# Swapping antibody residues against a fungal mannosyl-oligosaccharide glucosidase

The target was a fungal mannosyl-oligosaccharide glucosidase, possibly a single domain of it: MLSLLPPDSPHLGAILDLVRDPEHLWSPYGLRSLSASHPEYGQGENYWKGPIWVQMNYLVLGALHKKYAKEAGPYQEKAQQIYTELRKNVVDNVFKEYERTGYVWEQYDPNNGEGRRSHPFTGWTSLVTLIISEKY

The starting antibody Fv, with the heavy and light chains each numbered sequentially: VH: QVQLQQPGAELVKPGASVKLSCKASGYTFTDYFMHWVKQRPGRGLEWIGRIYPKYGNTKYNEKFKSKATLTVDKPSSTAYMQLSSLTSEDSAVYYCARRDGSSTGGLAYWGQGTTVTVSS VL: QAVVTQESALTTSPGETVTLTCRSSTGAVTTNNFPNWVQEKPDHLFTGLIGGTSNRAPGVPARFSGSLIGNKAALTITGAQTEDEAIYFCALLYGGVRVFGGGTKLTVL

Backbone model:
């Protein structure tokens, strides 16, 4: 979805602003699955309404690394900065929680980075190995 | 040009409530977070909370959660902060400040502040 | 609650480079703290300078820059001017809550 935009699209600029915004998608542990300012954020069972999923972060990192940080455009430097910080945040949190608990988790809490739901989780969170190796 | 207009002063009695206003102009009111900050001499600045006018949702510093209530009136582009159960500790200058429109979260534009004096 | 610490006062001269710092009691300041710098001039005139570590607010002169230096956020004024005499506050974000430092009084002689 993100990779479909041209590098000079004003929509890309708006999306990058939402991604980096701590009141929207940005957390120190990875991107939220829903903006923190959305009325539905954290409501109900809260499976997809805020928690951090490594596969969503993997797709965003891939688009930044392979396209928007490489291609000339008004947002190239911003995309590179977001990529560097997001990759570090996601990898560091997965390792921190692995050191604390001995497991990788299905999802992570955007407020404190703690693992939630299934553990040990062998599904999507294993993509962290590809994030470490920059294989998108 | 972005402007945030606040009344200069409010004189109030202990135990009362006061509703401070912040009238915004020069931009689309619903697109930007509005923050409130308290300043007392020798105490520096204290962040009270913020409201997102588009949805009306708020976040507060826990210290002020029972003291301050943030609201907006979209048609008049005005943010409000109500301070309840006033004491001498509430005598301060109160600012509204607009967050910038970027992902940085900076407080780019400030009102000139309302001086609240709580006296018997 | 986290404590944010700044120099109480610094003195510089016109044309000099001066750096103000902002330290967190919880550890190293990172970009996840979204360091924010504001300037207070006489009569409660507040202006935002820097947000998100290094991003200048609209209309802020290029001599103001923000960075991380060591474990602290930093505001650097390259080529200070007499009009830069002011009090400078930093704020750090902790889980959506902003905490201000005590402010640095900058004197330009």
């Amino acid at each position: 979805m993100l990779s479909l935009l041209p590098p000079d699209s004003p929509h890309l600029g708006a999306i990058l602003d939402l991604v980096r915004d701590p009141e929207h998608l940005w957390s120190p542990y990875g991107l939220r699955s829903l903006s923190a300012s959305h009325p539905e954020y954290g409501q109900g069972e809260n499976y997809w309404k805020g928690p951090i999923w490594v596969q969503m972060n993997y797709l965003v990192l891939g688009a930044l690394h392979k396209k928007y940080a490489k291609e000339a455009g008004p947002y190239q430097e911003k995309a590179q900065q977001i990529y560097t910080e997001l990759r570090k945040n996601v990898v560091d949190n997965v390792f921190k929680e692995y050191e604390r608990t001995g497991y990788v988790w299905e999802q992570y809490d955007p407020n404190n980075g703690e693992g939630r739901r299934s553990h040990p989780f062998t599904g999507w969170t294993s993509l962290v190995t590809l994030i470490i190796s920059e294989k998108y | 040009q972005v402007q945030l207009q606040q009344p200069g002063a409010e004189l109030v009695k202990p135990g009362a409530s006061v509703k401070l206003s912040c009238k915004a102009s020069g931009y689309t009111f619903t697109d930007y977070f509005m923050h409130w900050v308290k300043q007392r001499p020798g105490r520096g600045l204290e962040w009270i909370g913020r409201i997102y006018p588009k949805y009306g949702n708020t976040k507060y510093n826990e210290k002020f959660k029972s003291k301050a209530t943030l609201t907006v009136d979209k048609p008049s582009s005005t943010a409000y902060m109500q301070l309840s159960s006033l004491t001498s500790e509430d005598s301060a200058v109160y600012y509204c400040a607009r967050r910038d429109g970027s992902s940085t979260g900076g407080l780019a534009y400030w009102g000139q502040g309302t001086t609240v004096t709580v006296s018997s | 609650q986290a404590v944010v610490t700044q120099e109480s006062a610094l003195t510089t001269s016109p044309g000099e480079t001066v750096t103000l710092t902002c330290r967190s009691s919880t550890g190293a300041v990172t970009t996840n703290n979204f360091p924010n710098w504001v300037q207070e001039k006489p009569d409660h005139l507040f202006t935002g300078l820097i947000g998100g570590t290094s991003n200048r607010a609209p209309g802020v002169p290029a001599r103001f820059s923000g960075s991380l230096i060591g474990n602290k956020a930093a505001l650097t004024i390259t080529g200070a001017q007499t009009e830069d005499e002011a009090i400078y506050f930093c704020a750090l974000l902790y889980g959506g809550v902003r905490v201000f430092g005590g402010g640095t009084k900058l004197t330009v002689l």

All structures here were predicted, and the binding outcomes were computed from them rather than measured.

## Round 1

For heavy glycine 101 to threonine plus light glycine 95 to asparagine, the predicted binding outcome was a wash against the starting design. Light Asn95, in CDR-L3, reached target Asn111, where glycine had made no lasting contact. Heavy 101, in CDR-H3, had no stable partner either way, and heavy Ser103 lost touch with target Arg20. The gain and loss may have cancelled, and the start remained the baseline.

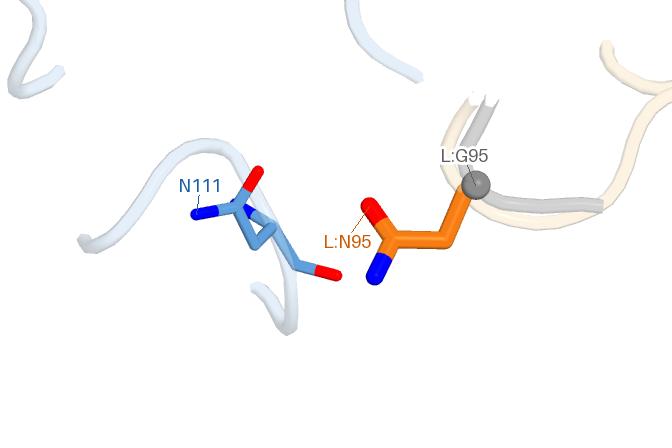
Light glycine 95 to asparagine beside target Asn111, with the old side chain gray, the new one orange and the target's residues blue. These views use one predicted model apiece and draw its polar contacts as dashes; the discussion ignores those that don't recur across predictions.

## Round 2

Compared with the baseline, the binder carrying heavy tyrosine 52 to glutamate and heavy asparagine 57 to threonine showed about the same predicted affinity. In CDR-H2, heavy Tyr52 had rested against target His24 and Ser37, whereas glutamate hydrogen-bonded to Ser37. Heavy Thr57 preserved asparagine's bond to the Ser37 backbone and added contact with target Pro39. Polar bonding apparently made up for the missing ring. Neither swap was kept.

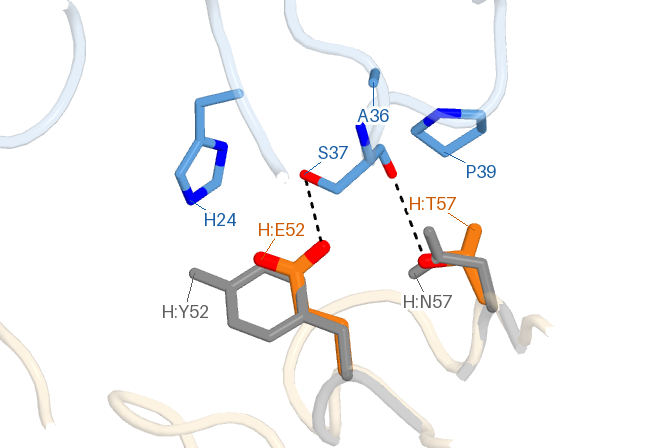
Heavy tyrosine 52 to glutamate and asparagine 57 to threonine, with target His24, Ala36, Ser37 and Pro39.

## Round 3

Introduced into the baseline, heavy threonine 104 to serine and light glycine 95 to asparagine produced a gain in predicted binding. Light Asn95 again met target Asn111, while heavy 104, in CDR-H3, stayed clear of the target. Unlike in round 1, heavy Ser103 held on to target Arg20, which may account for the difference. Both swaps entered the baseline.

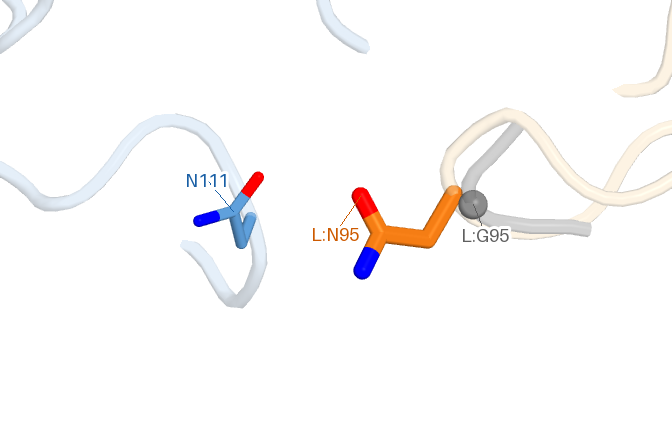
Light glycine 95 to asparagine next to target Asn111.

## Round 4

The variant with light leucine 93 to isoleucine and light glycine 96 to leucine was predicted to gain affinity. In CDR-L3, light Ile93 only grazed target Pro22, which leucine had sat against. Light Leu96, however, laid a hydrophobic side chain on target Ala36, where glycine had merely brushed target Glu23.

The heavy chain's contacts shifted too. Its His35 gained a hydrogen bond and its Arg99 a salt bridge to target Glu23, and its Arg50 bonded to the target Ala36 backbone. These seemingly outweighed the packing lost at target His24, Ser37 and Glu85. Both swaps were carried forward.

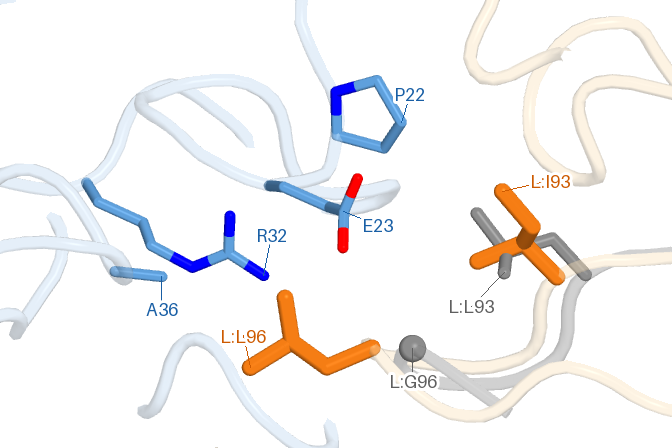
Light leucine 93 to isoleucine and glycine 96 to leucine, with target Pro22, Glu23, Arg32 and Ala36.

## Round 5

Heavy tyrosine 55 to glutamate with heavy serine 103 to lysine gave a large predicted loss of affinity. In CDR-H2, heavy Tyr55 had covered target Pro39, a natural partner for an aromatic ring, and glutamate hardly reached it. Heavy Ser103 had nestled against target Asp17, Arg20 and Asp21, but lysine only skimmed target Arg20, Lys78 and Gln81, perhaps too long and too positive for that spot. The bonds from heavy His35 to target Glu23 and heavy Arg50 to target Ala36 also went. The baseline stood.

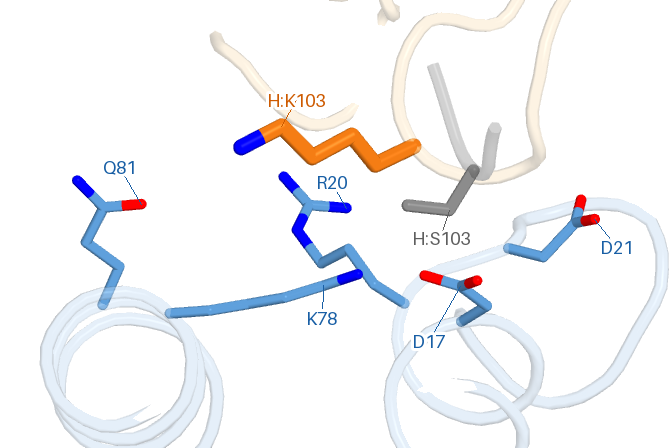
Heavy serine 103 to lysine, with target Asp17, Arg20, Asp21, Lys78 and Gln81.

## Round 6

For heavy tyrosine 52 to phenylalanine plus light asparagine 32 to aspartate, the computed outcome was a large loss, so both were dropped. The contacts explain little of it. Heavy Phe52 still lay against target Ser37, and light Asp32, in CDR-L1, retained hydrogen bonds to target Trp26 and Asn89 and contact with Pro28. Neighbouring light Thr31 did lose its bond to target Glu85, so a new negative charge near that acid is one possible cause.

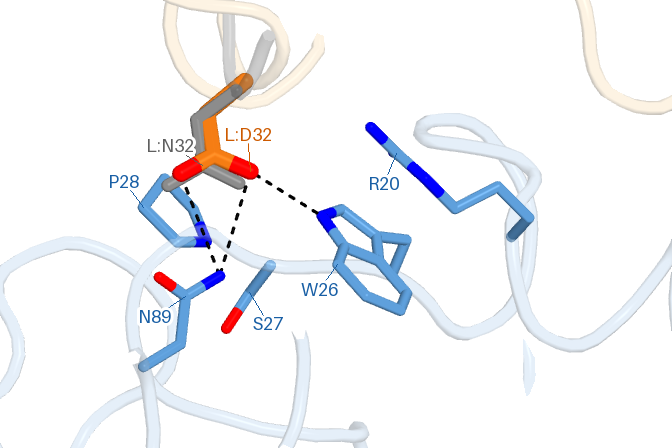
Light asparagine 32 to aspartate, with target Arg20, Trp26, Ser27, Pro28 and Asn89.

## Round 7

Relative to the baseline, the binder with heavy tyrosine 52 to aspartate and heavy serine 103 to threonine showed much weaker predicted affinity. Heavy Asp52 scarcely reached target Ser37, and heavy Thr103 lost serine's hold on target Asp17, Arg20 and Asp21, hinting that even an extra methyl group fits poorly there. Target Glu23 lost its bond to heavy His35 and a salt bridge that light Arg98 made in the baseline. Neither swap survived.

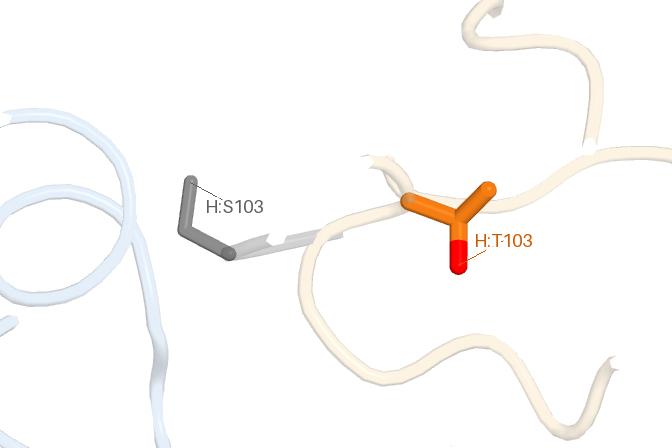
Heavy serine 103 to threonine, with the old binder overlaid on the new pose and no target residue close enough to draw.

## Round 8

Putting heavy arginine 50 to asparagine and light leucine 96 to threonine into the baseline produced a loss in predicted binding. Heavy Arg50, in CDR-H2, had salt-bridged target Glu23 while bonding to the Ala36 backbone. The shorter, neutral asparagine managed only a hydrogen bond to Glu23. Light Thr96 left target Ala36 and just brushed Pro22 and Arg32. Ala36 thus lost partners on both chains, a plausible reason for the drop, and the pair was discarded.

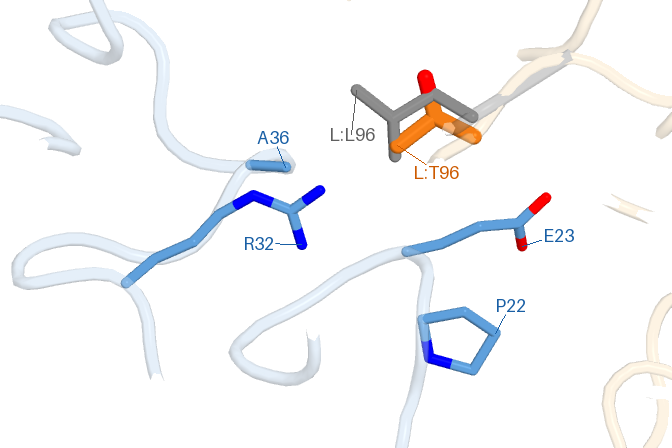
Light leucine 96 to threonine, with target Pro22, Glu23, Arg32 and Ala36.

## Round 9

The variant with heavy phenylalanine 33 to glycine and heavy tyrosine 52 to glycine was expected to lose affinity. Heavy Phe33, in CDR-H1, had spread over target Glu23, His24 and Ser37, with heavy Tyr52 also against Ser37. Neither glycine held any contact. Removing the rings probably left this patch uncovered, despite new packing between heavy Arg99 and target Glu23. The baseline was unchanged.

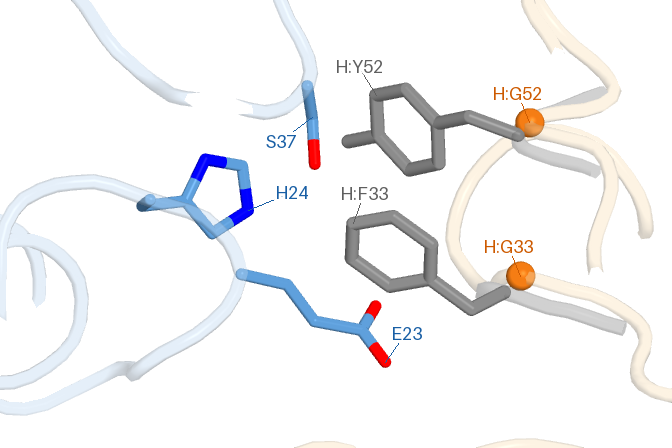
Heavy phenylalanine 33 and tyrosine 52 to glycine, with target Glu23, His24 and Ser37.

## Round 10

Light asparagine 95 to arginine with light arginine 98 to leucine came out far lower in predicted affinity. Light Arg95 still touched target Asn111 but lacked the backbone hydrogen bond that asparagine made in this baseline. Light Leu98, also in CDR-L3, had no polar group to replace arginine's salt bridge with target Glu23 and lost contact. These missing polar interactions likely contributed, and both swaps were set aside.

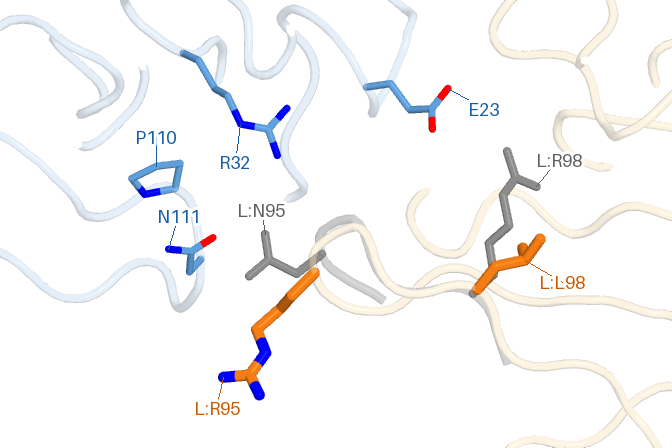
Light asparagine 95 to arginine and arginine 98 to leucine, with target Glu23, Arg32, Pro110 and Asn111.

## Round 11

For heavy arginine 50 to serine plus light arginine 98 to lysine, the modelled outcome was a large loss. Both arginines had formed salt bridges with target Glu23, and neither replacement stayed in contact with the target. Target Ala36 also lost heavy Arg50 and light Leu96 as partners. Lysine kept the positive charge, so charge alone apparently could not secure Glu23 here. The baseline held.

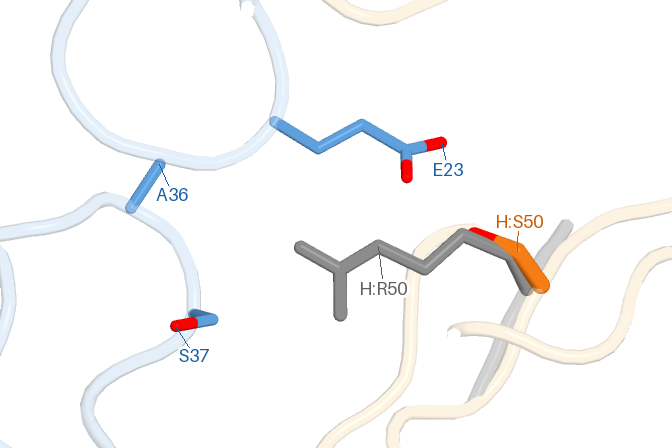
Heavy arginine 50 to serine, with target Glu23, Ala36 and Ser37.

## Round 12

Against the baseline, the binder carrying heavy glycine 101 to threonine and light arginine 98 to tryptophan showed a gain in predicted affinity. Light Trp98 traded the salt bridge for packing and a hydrogen bond on target Glu23, as an indole's broad face and NH allow. Heavy Thr101 had no stable contact.

Heavy Arg50 also lost its salt bridge to target Glu23, and light Phe34 left target Arg20 and Trp26. In return, heavy Ser103 bonded to target Asp17, the light Thr31 backbone bonded to Arg20, and light Ile93 settled against Pro22. Close fit around Glu23 seemed to matter more than extra positive charge. Both swaps joined the baseline.

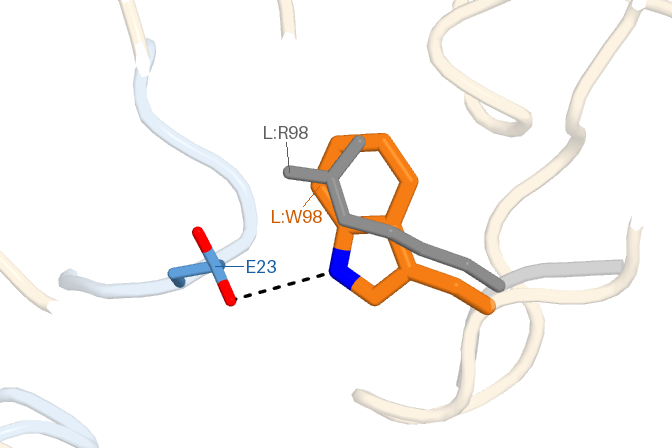
Light arginine 98 to tryptophan beside target Glu23.

## Round 13

Added to the baseline, heavy tyrosine 52 to lysine and heavy alanine 108 to phenylalanine improved predicted binding, and both were kept. The contacts offer no clear reason. Heavy Lys52 only grazed target His24 and Ser37, and heavy 108, in CDR-H3, stayed off the target before and after. Light Ile93 gained contact with target Glu23, heavy His35 lost its bond there, and heavy Ser103 now held target Asp17 through its backbone. An indirect effect on loop shape is possible.

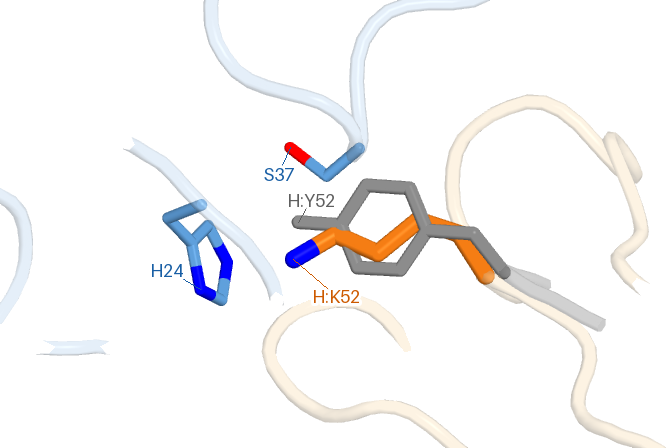
Heavy tyrosine 52 to lysine, with target His24 and Ser37.

## Round 14

The variant with heavy threonine 101 to glycine and light phenylalanine 34 to leucine was predicted to bind less well. Heavy Thr101 by now brushed target Asp17, Asp21 and His24, while glycine brushed only Asp17. Light Leu34, in CDR-L1, still met target Pro22, and heavy Ser103 even gained contacts. A looser CDR-H3 or a poorer fit on the proline could be responsible, but the contacts do not settle it. Neither swap was retained.

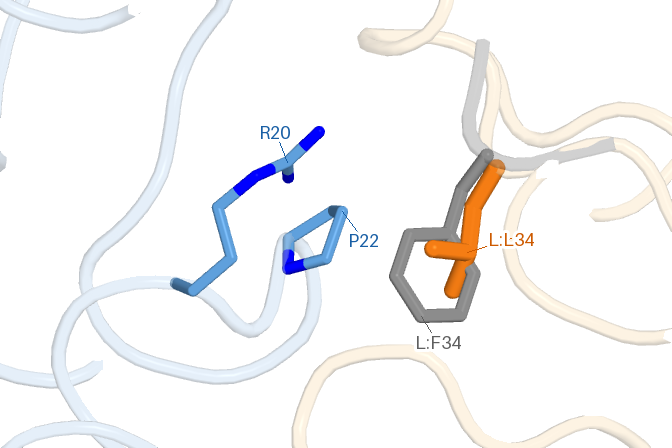
Light phenylalanine 34 to leucine, with target Arg20 and Pro22.

## Round 15

Light asparagine 32 to valine with light leucine 96 to phenylalanine gave a steep predicted drop in affinity. Light Val32 lay against target Trp26 and Pro28 but could not make asparagine's hydrogen bonds to Trp26 and Asn89. Light Phe96 spread beyond target Ala36 to Glu23, Arg32 and Tyr41. Meanwhile heavy Arg50, light Thr31 and light Ile93 lost their holds on target Ala36, Arg20 and Pro22, respectively, so the larger ring may have displaced its neighbours. The baseline stayed.

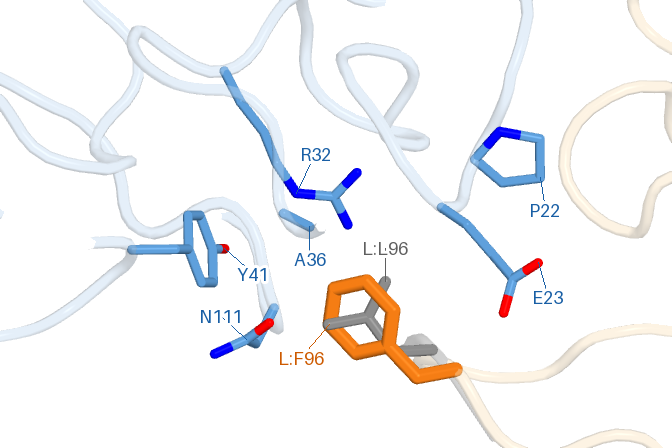
Light leucine 96 to phenylalanine, with target Pro22, Glu23, Arg32, Ala36, Tyr41 and Asn111.

## The resulting design

The best design came from round 13, with a confidently modelled interface and far better predicted binding than the start. It carried heavy Lys52, Thr101, Ser104 and Phe108, and light Ile93, Asn95, Leu96 and Trp98.

Its sequence: VH: QVQLQQPGAELVKPGASVKLSCKASGYTFTDYFMHWVKQRPGRGLEWIGRIKPKYGNTKYNEKFKSKATLTVDKPSSTAYMQLSSLTSEDSAVYYCARRDTSSSGGLFYWGQGTTVTVSS VL: QAVVTQESALTTSPGETVTLTCRSSTGAVTTNNFPNWVQEKPDHLFTGLIGGTSNRAPGVPARFSGSLIGNKAALTITGAQTEDEAIYFCALIYNLVWVFGGGTKLTVL

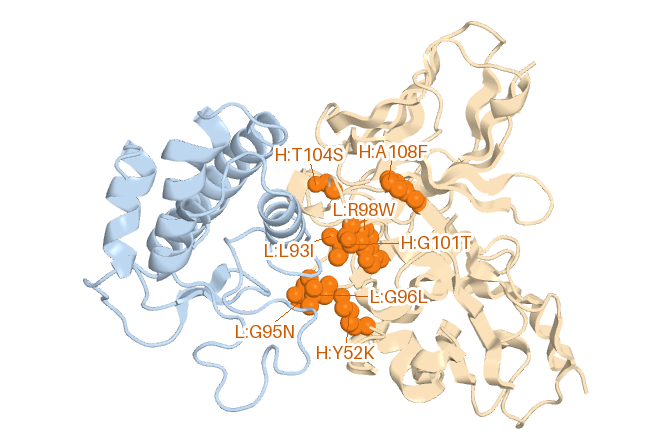
The whole final complex, with the target pale blue, the binder pale orange and side chains that differ from the start as orange spheres.

## What this target wants

Every swap was tested in a pair, so single-position preferences remain inferences. The predictions favor surrounding the target's Asp21 to His24 loop. Heavy Arg99 supplied positive charge for Asp21 and Glu23, heavy Phe33 and light Trp98 laid rings against Glu23, and light Phe34 and Ile93 covered Pro22.

Along target Ala36 to Pro39, they favor a mid-sized hydrophobe at light 96, backbone hydrogen bonds from heavy Arg50 and Asn57, and an aromatic at heavy 55. Elsewhere they favor small or neutral polar residues: heavy Ser103 at target Asp17, light Thr31 at Arg20 and Glu85, light Asn32 at Trp26 and Asn89, and light Asn95 at Asn111.

The predictions argue against enlarging heavy Ser103, shortening heavy Arg50, stripping the ring from heavy 33 or 55, and replacing light Asn32 with aspartate or valine. Threonine or phenylalanine at light 96 and leucine or lysine at light 98 also appeared only in designs predicted to bind worse.